Researcher: A tryptophan in one of the target's loops marks this site, alongside a patch of strands and a group of helices. The target is a 4Fe-4S domain-containing protein from Chloroflexota, possibly just one domain of it.

Target sequence: MLIEDYEIELFTPPWNPGGNRFAVRARFATNISKVLPYLNAVLPDAHYVPEMNTLMLKRGSLLIAFHPYEIAITDAPDRQEAERQLKPLIDLVNQTWQNRQEITPRLQSRPRPTHLAIYKLLPRTNCRQCGEATCYIFATKLMLSLKELEQCTPLFEPEYAAQFSALREMLTA

Starting minibinder: SFSLIEFFKNSPAGKEFLKEIESLIDTRASASDLFKLFKKFKKKAKSPIERAWAYYQIKQVIEAIEQ

In silico complex, binder last:
């Protein structure tokens, strides 16, 4: 097993010190960075950041992170739920490592909708009704979830109905 | 889809980061400026997940401005 012994700590997350949300971490002595490409392969919704040796997930209200010496659940409604979710994550790491010879690792982040893919579906009139100087800037901000699609009001016109539908599918997929 | 925006909206460091990255997008800042923002945020961020998320966002913006 890659993780054999671990210590569990409950903490108030730094990003919400006065809130009613909790975070849990499991700390261990083994560097698990080697398993992350394999986890990335078997978890289609993972956000793998190889440069930071981190793989991130969202499961319902839980934000989950796999780090070299730590697994954390950073947004949980209560301690019991966070702890209940942590054990299966430890088991997943160990099982994935045990079965790694049957997994093709993904060494890079999965492709995501790019600003160019979004831009191609926008009206590209640079009308600035969304408040942005160009549709290219708006597409970049959409990619980052800094803007909402409905702020491009020309998309409500019938001539853009197919593009609007495709953008909604792309951004919620 | 994976979104950490709600996560960051409730933290002062996160709110500041989102405001600054939007400004850098608006001004077509260099990759150097974007990595300076990351280093500034990394000093304020207390958890590895905050640092990893910020790095992910910075990389996405760099790819966009280098097109």
């Amino acid at each position: 097993m890659l993780i054999e012994d671990y210590e569990i700590e409950l903490f108030t997350p730094p990003w919400n010190p006065g809130g009613n949300r909790f975070a849990v971490r499991a700390r261990f002595a083994t560097n698990i960075s080697k398993v992350l490409p394999y986890l990335n392969a078997v978890l289609p919704d993972a956000h793998y950041v190889p440069e930071m040796n981190t793989l991130m997930l969202k499961r319902g209200s839980l934000l989950i992170a796999f780090h070299p010496y730590e697994i954390a659940i950073t947004d949980a409604p209560d301690r019991q739920e966070a702890e209940r979710q942590l054990k299966p994550l430890i088991d997943l790491v160990n099982q994935t490592w045990q079965n790694r010879q049957e997994i093709t690792p993904r060494l890079q982040s999965r492709p995501r909708p790019t600003h160019l893919a979004i831009y191609k579906l926008l009206p590209r009139t640079n009308c600035r009704q969304c408040g942005e100087a160009t549709c290219y800037i708006f597409a970049t901000k959409l990619m980052l979830s800094l803007k909402e699609l409905e702020q491009c009001t020309p998309l409500f016109e019938p001539e853009y109905a197919a593009q609007f539908s495709a953008l909604r599918e792309m951004l919620t997929a | 889809s994976f979104s950490l925006i709600e996560f960051f909206k409730n933290s002062p460091a996160g709110k500041e980061f989102l405001k600054e990255i939007e400004s850098l997008i608006d001004t077509r800042a260099s990759a150097s400026d974007l990595f300076k923002l990351f280093k500034k945020f990394k000093k304020k961020a207390k958890s590895p997940i905050e640092r990893a998320w910020a790095y992910y966002q910075i990389k996405q913006v760099i790819e966009a401005i280098e097109q």

What evidence do we have?

Modeller: Structures and outcomes alike are computed, with no measured affinity behind them. Each design mutates the binder and is compared with the incumbent, the best design so far. Initially, the binder's helix 1 lies by that tryptophan, target W15, helix 2 meets target T140 and K141, and helix 4 crosses the strands toward target H115.

Researcher: What do F2->L and S3->G do in helix 1?

Modeller: The predicted effect is positive, and both are carried forward. F2 rests against target H47, whereas L2 has no steady partner here. Position 3 only grazes target K58 and S145 with either residue. These contacts don't explain the gain.

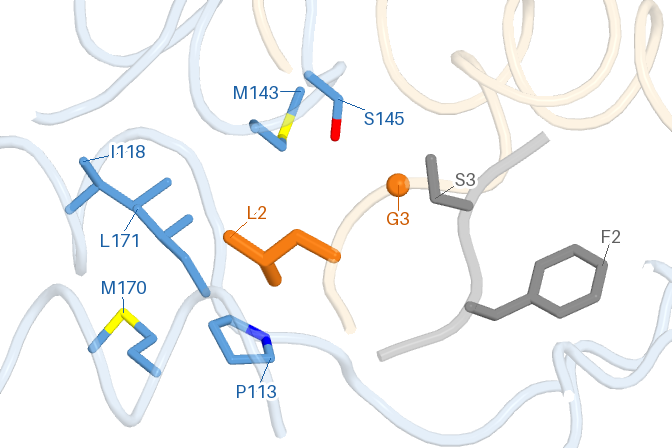
F2->L and S3->G near target M143 and S145, with old side chains gray, new ones orange and target residues blue. These views use one predicted model apiece and draw its polar contacts as dashes; the text counts only contacts that most of the models share.

Researcher: How about S11->N in the first loop, with A52->S and Q60->R in helix 4?

Modeller: Their predicted effect is positive, making this the incumbent. N11 stays against target W15. S52 adds a hydroxyl that hydrogen-bonds to target T54. Q60 lies against target L144, while the longer R60 also reaches target R112 and M143 and hydrogen-bonds to the backbone of target P113. The new bonds plausibly help, though no mutation is tested alone.

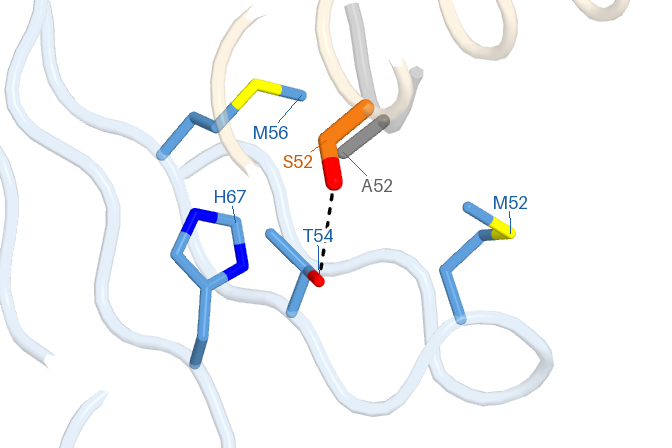
A52->S beside target M52, T54, M56 and H67.

Researcher: And A45->E, in the loop before helix 4, with A64->G near that helix's end?

Modeller: The predicted effect is neutral, so the incumbent stays. Position 45 has no steady contact either way. A64 sits against target H115 and makes a backbone hydrogen bond to it, but glycine only brushes that region. The pose shifts, and new contacts, including binder Q57 against target L144, may compensate.

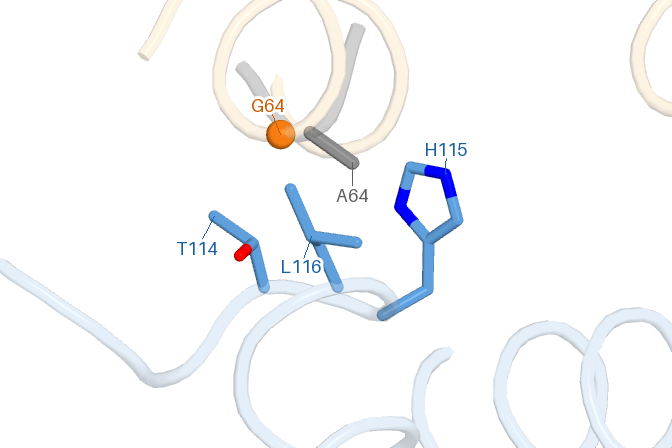
A64->G beside target T114, H115 and L116.

Researcher: What about I25->L in helix 2 and E50->I in helix 4?

Modeller: Here the predicted effect is negative, and neither is kept. I25 touches target T140 and K141, but leucine, which branches farther from the backbone, retains only T140. Position 50 still meets target W15. The pose shifts and binder L2 leaves target H47 and M56, so the cost may be spread out.

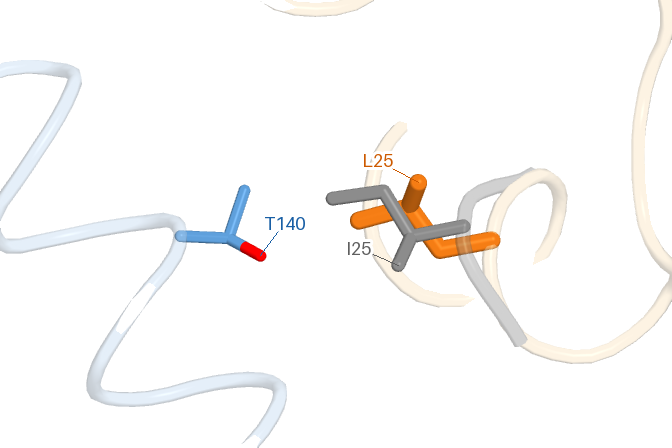
I25->L beside target T140.

Researcher: Suppose L2->D comes with E50->M.

Modeller: That pair has a negative predicted effect and is dropped. In the incumbent, L2 has settled against target H47, M56 and L63. Aspartate gives these up and merely skims target S145, as might be expected of a charge offered a largely nonpolar surface. M50 keeps the contact with target W15.

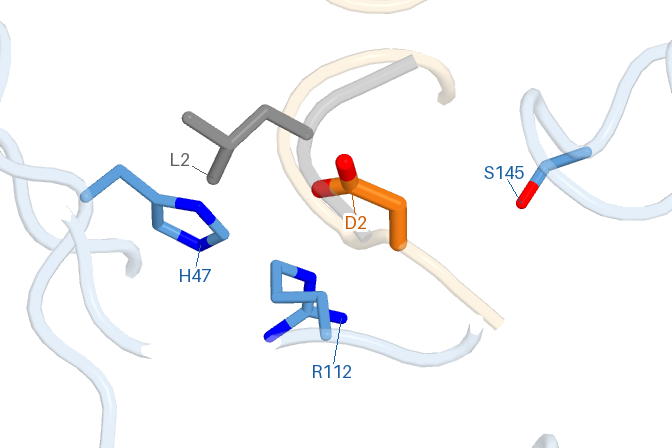
L2->D with target H47, R112 and S145.

Researcher: What happens with I21->L in helix 2 and I49->M in helix 4?

Modeller: The predicted effect is neutral, leaving the incumbent in place. Position 21 stays on the fringe, near target L144. I49 covers target L63, A65 and A72 in the strands. Flexible methionine keeps these and the backbone bond to target H67, and extends to target I64, I73 and T74. The wider reach brings no net gain in this pairing.

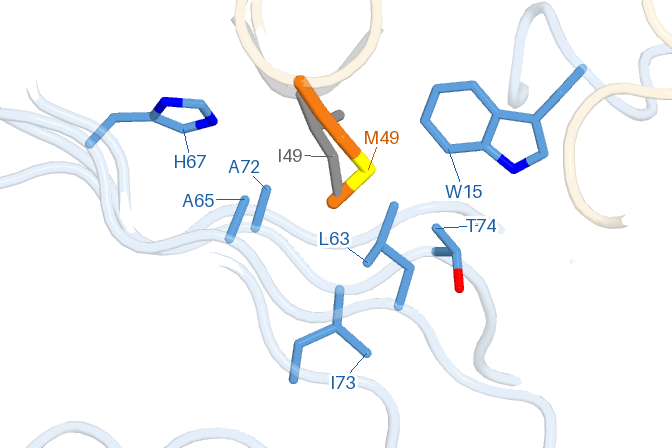
I49->M among target L63, A65, H67, A72, I73 and T74.

Researcher: Take F8->N in helix 1, A13->L in helix 2 and R51->M in helix 4.

Modeller: The predicted effect is strongly negative, and all are discarded. F8 lightly touches target W15, L63 and T74, while N8 has no steady contact. Position 13 remains off the interface, and 51 still grazes target M52. Binder R60 trades its backbone partner, target P113, for M143. These modest changes hardly explain the drop; losing phenylalanine might weaken the binder's own core.

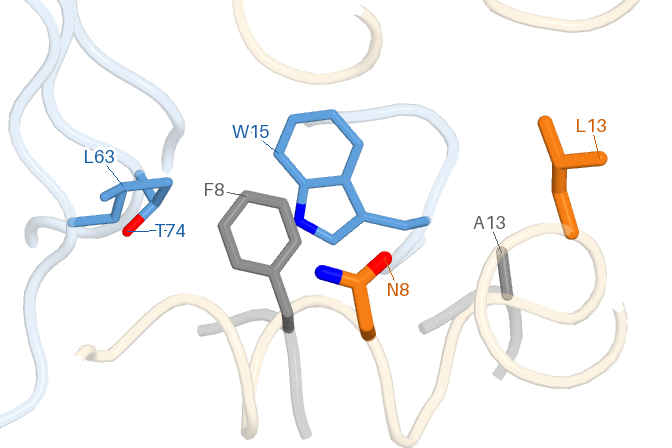
F8->N and A13->L with target W15, L63 and T74.

Researcher: How do L18->Y in helix 2 and Q57->V in helix 4 fare?

Modeller: They are neutral in predicted effect, and the incumbent stands. Tyrosine lies against target L146 as leucine does, and position 57 remains at the edge of target L144. Binder L4 takes over target H47 and M56 from binder L2, perhaps an even exchange of leucines.

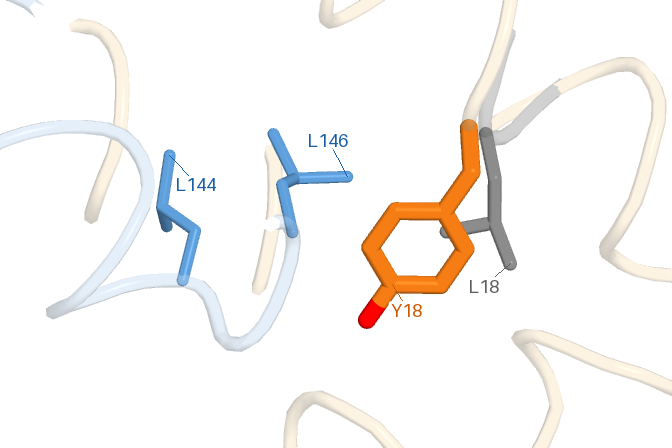
L18->Y beside target L144 and L146.

Researcher: What if I21->L is paired with R51->I?

Modeller: This gives a positive predicted effect, and both join the incumbent. L21 only brushes target L146, and I51, like the arginine, scarcely reaches target M52. Elsewhere, binder N10 gains target W15 while binder L18 loses target L146. The contacts offer no clear cause. I21->L also appears in a neutral design, which hints at position 51 without isolating it.

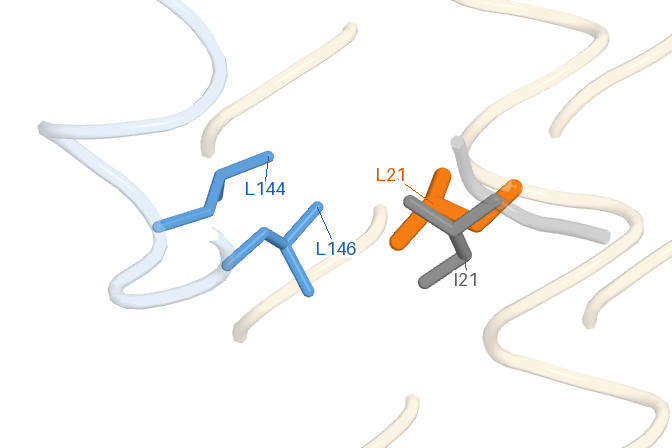
I21->L near target L144 and L146.

Researcher: Consider D26->E in helix 2 and S47->N just before helix 4.

Modeller: The predicted effect is negative, so both are set aside. The longer E26 keeps the salt bridge to target K141 and leans against it, but remains near the like charge of target E132. S47 skims target W15 and R25, whereas N47 meets target F11. Binder E22 loses its salt bridge to target K147, a possible cost.

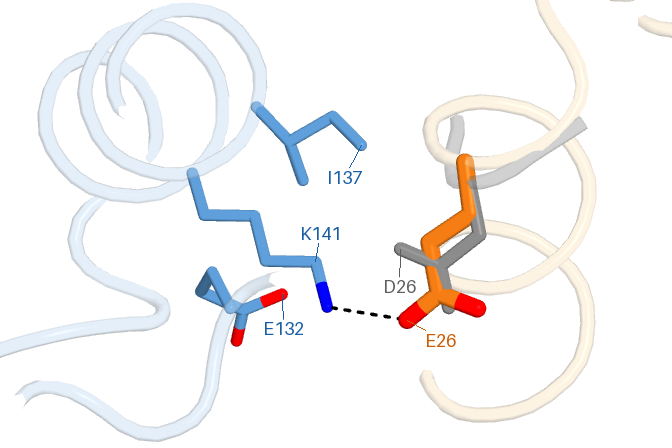
D26->E with target E132, I137 and K141.

Researcher: What of S1->G and L4->P at the binder's N-terminus?

Modeller: With a neutral predicted effect, they don't displace the incumbent. S1 has no steady partner, and G1 only flits past target H47 and K58, among others. L4 rests on target K58, a contact proline loses. Proline is often tolerated in a helix's first turn, which may explain the indifference.

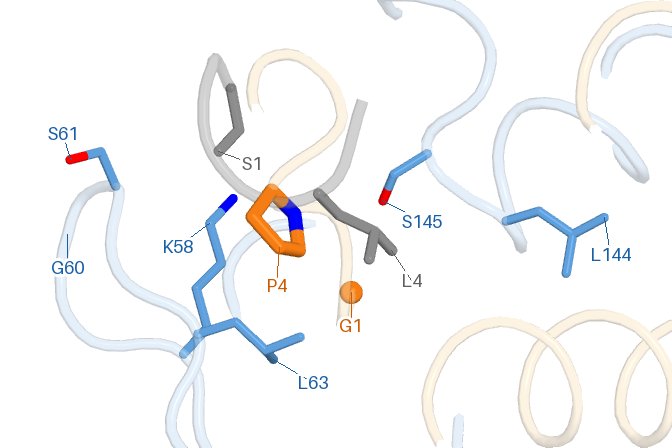
L4->P and S1->G near target K58, S61, L63 and S145.

Researcher: And I49->R with R60->Q, both in helix 4?

Modeller: Their predicted effect is strongly negative, and neither survives. In this incumbent, I49 covers target L63, I64, A65 and A72. Arginine retains only A65, though it adds a backbone bond to target H67, and its charge probably suits this nonpolar patch poorly. Q60 keeps target L144 but loses M143 and the bond to P113. Either mutation could be costly.

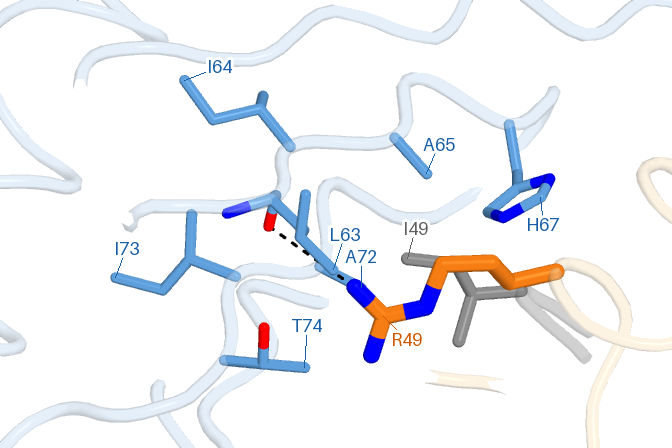
I49->R among target L63, I64, A65, H67 and A72.

Researcher: How about L4->I, I25->V and I49->L together?

Modeller: The incumbent holds, because the predicted effect is negative. Position 4 moves from target K58 to L63. The smaller V25 still touches target T140 and K141. L49 trades target I64 for T74 and gains the backbone bond to target H67. Binder F7 loses target L63, and binder E50 loses target W15, so even conservative mutations may unsettle neighboring packing.

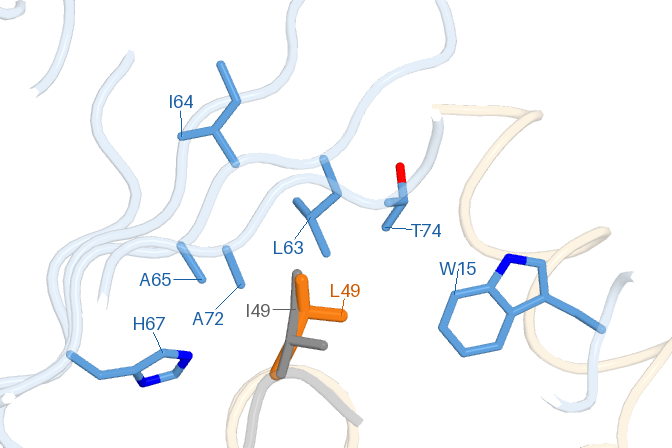
I49->L with target W15, L63, I64, A65, A72 and T74.

Researcher: What comes of G3->Q in helix 1 and Y56->F in helix 4?

Modeller: A negative predicted effect rules this design out. G3 only grazes target S61, while glutamine lies against it and target K58. F56 preserves the ring's contacts with target H47 and M56 and adds V49, but lacks the hydroxyl that bonds to H47. That loss may outweigh the added packing.

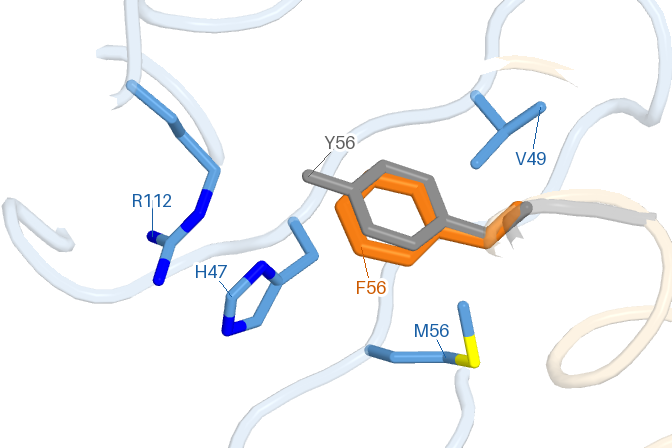
Y56->F beside target H47, V49, M56 and R112.

Researcher: Try I5->N in helix 1, S47->D in the loop and Y55->T in helix 4.

Modeller: The predicted effect is strongly negative, and the incumbent is unchanged. I5 sits against target S145 and L146, and polar N5 loses both. Position 47 stays marginal, now near target A23 and T74. Y55 spans target V49, E51 and M52 and hydrogen-bonds to E51, whereas short threonine reaches only M52. Binder F7 also leaves target W15. The combined loss of packing is a likely cause.

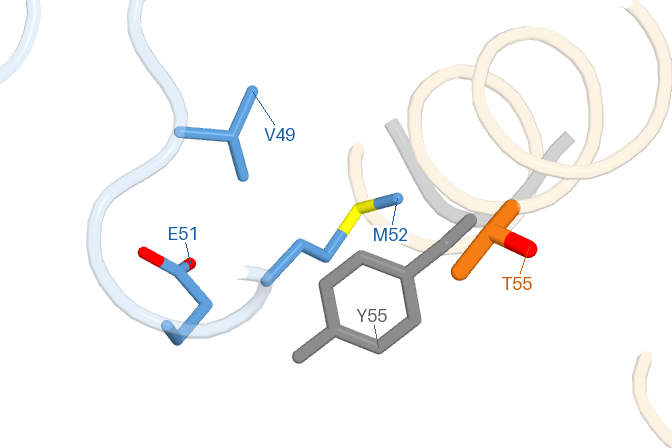
Y55->T beside target V49, E51 and M52.

Researcher: What do I49->L and Y56->F do as a pair?

Modeller: The predicted effect comes out negative, and they are not adopted. L49 again exchanges target I64 for T74 and bonds to target H67 through the backbone. F56 stays against target H47 and M56 without the hydrogen bond. Each mutation appears in another losing design, which casts suspicion on both without separating them.

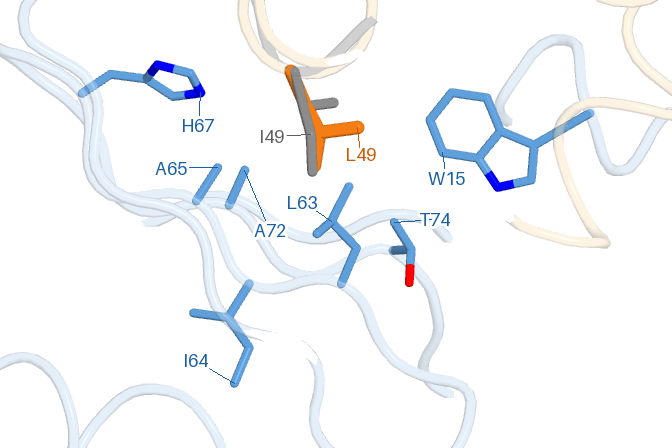
I49->L among target L63, I64, A65, H67, A72 and T74.

Researcher: And L4->F, I25->G and I49->F?

Modeller: These have a strongly negative predicted effect and are rejected. F4 extends from target K58 to L63 and S145. G25 abandons target T140 and K141, only brushing I137, and glycine may also loosen helix 2. The bulky F49 reaches target T74 but loses I64 and A72. The pose shifts, suggesting that larger rings cannot make up for the disrupted fit.

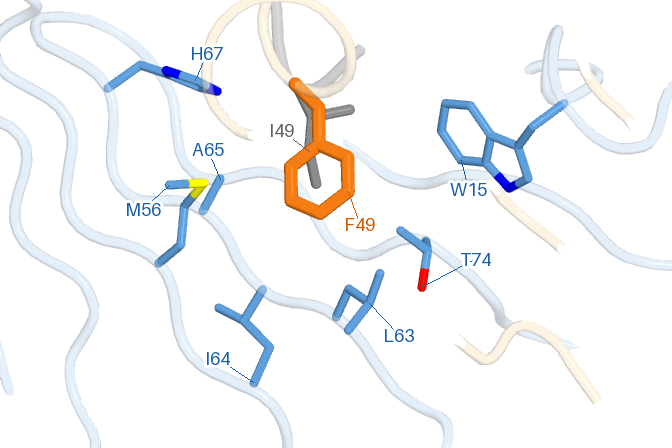
I49->F with target W15, M56, L63, I64, A65 and T74.

Researcher: Which design is best overall?

Modeller: It is the incumbent carrying F2->L, S3->G, S11->N, I21->L, R51->I, A52->S and Q60->R. The predicted effect relative to the start is strongly positive, and the interface is modelled with confidence.

Final sequence: SLGLIEFFKNNPAGKEFLKELESLIDTRASASDLFKLFKKFKKKAKSPIEISWAYYQIKRVIEAIEQ

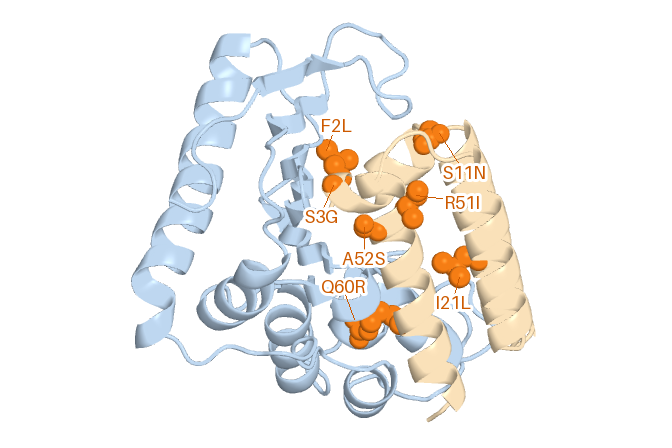
The whole final complex, with the target pale blue, the binder pale orange and side chains that differ from the start as orange spheres.

Researcher: What does this target want from a binder?

Modeller: The predictions favor a helix 4 that combines close packing with well-placed hydrogen bonds. Binder position 49 suits an aliphatic side chain over target L63, I64, A65 and A72: isoleucine, with methionine apparently tolerated. Binder W53 covers target H47, M56, K58 and L63. Tyrosines at 55 and 56 supply rings for packing and hydroxyls for target E51 and H47. Arginine at 60 lies along target M143 and L144 and reaches the backbone of P113.

Around that core, the models favor binder F7, N10, N11 and E50 against target W15, isoleucine at 5 against target S145 and L146, and isoleucine at 25 against target T140 and K141. Acidic binder residues 22 and 26 pair with target K141, and binder K59 with target E51.

The predictions argue against charge at binder positions 2 and 49, leucine or phenylalanine at 49, shrinking 25, 55 or 60, making 5 or 8 polar, and removing the hydroxyl at 56. Since every design combines mutations, each of these cautions is an inference.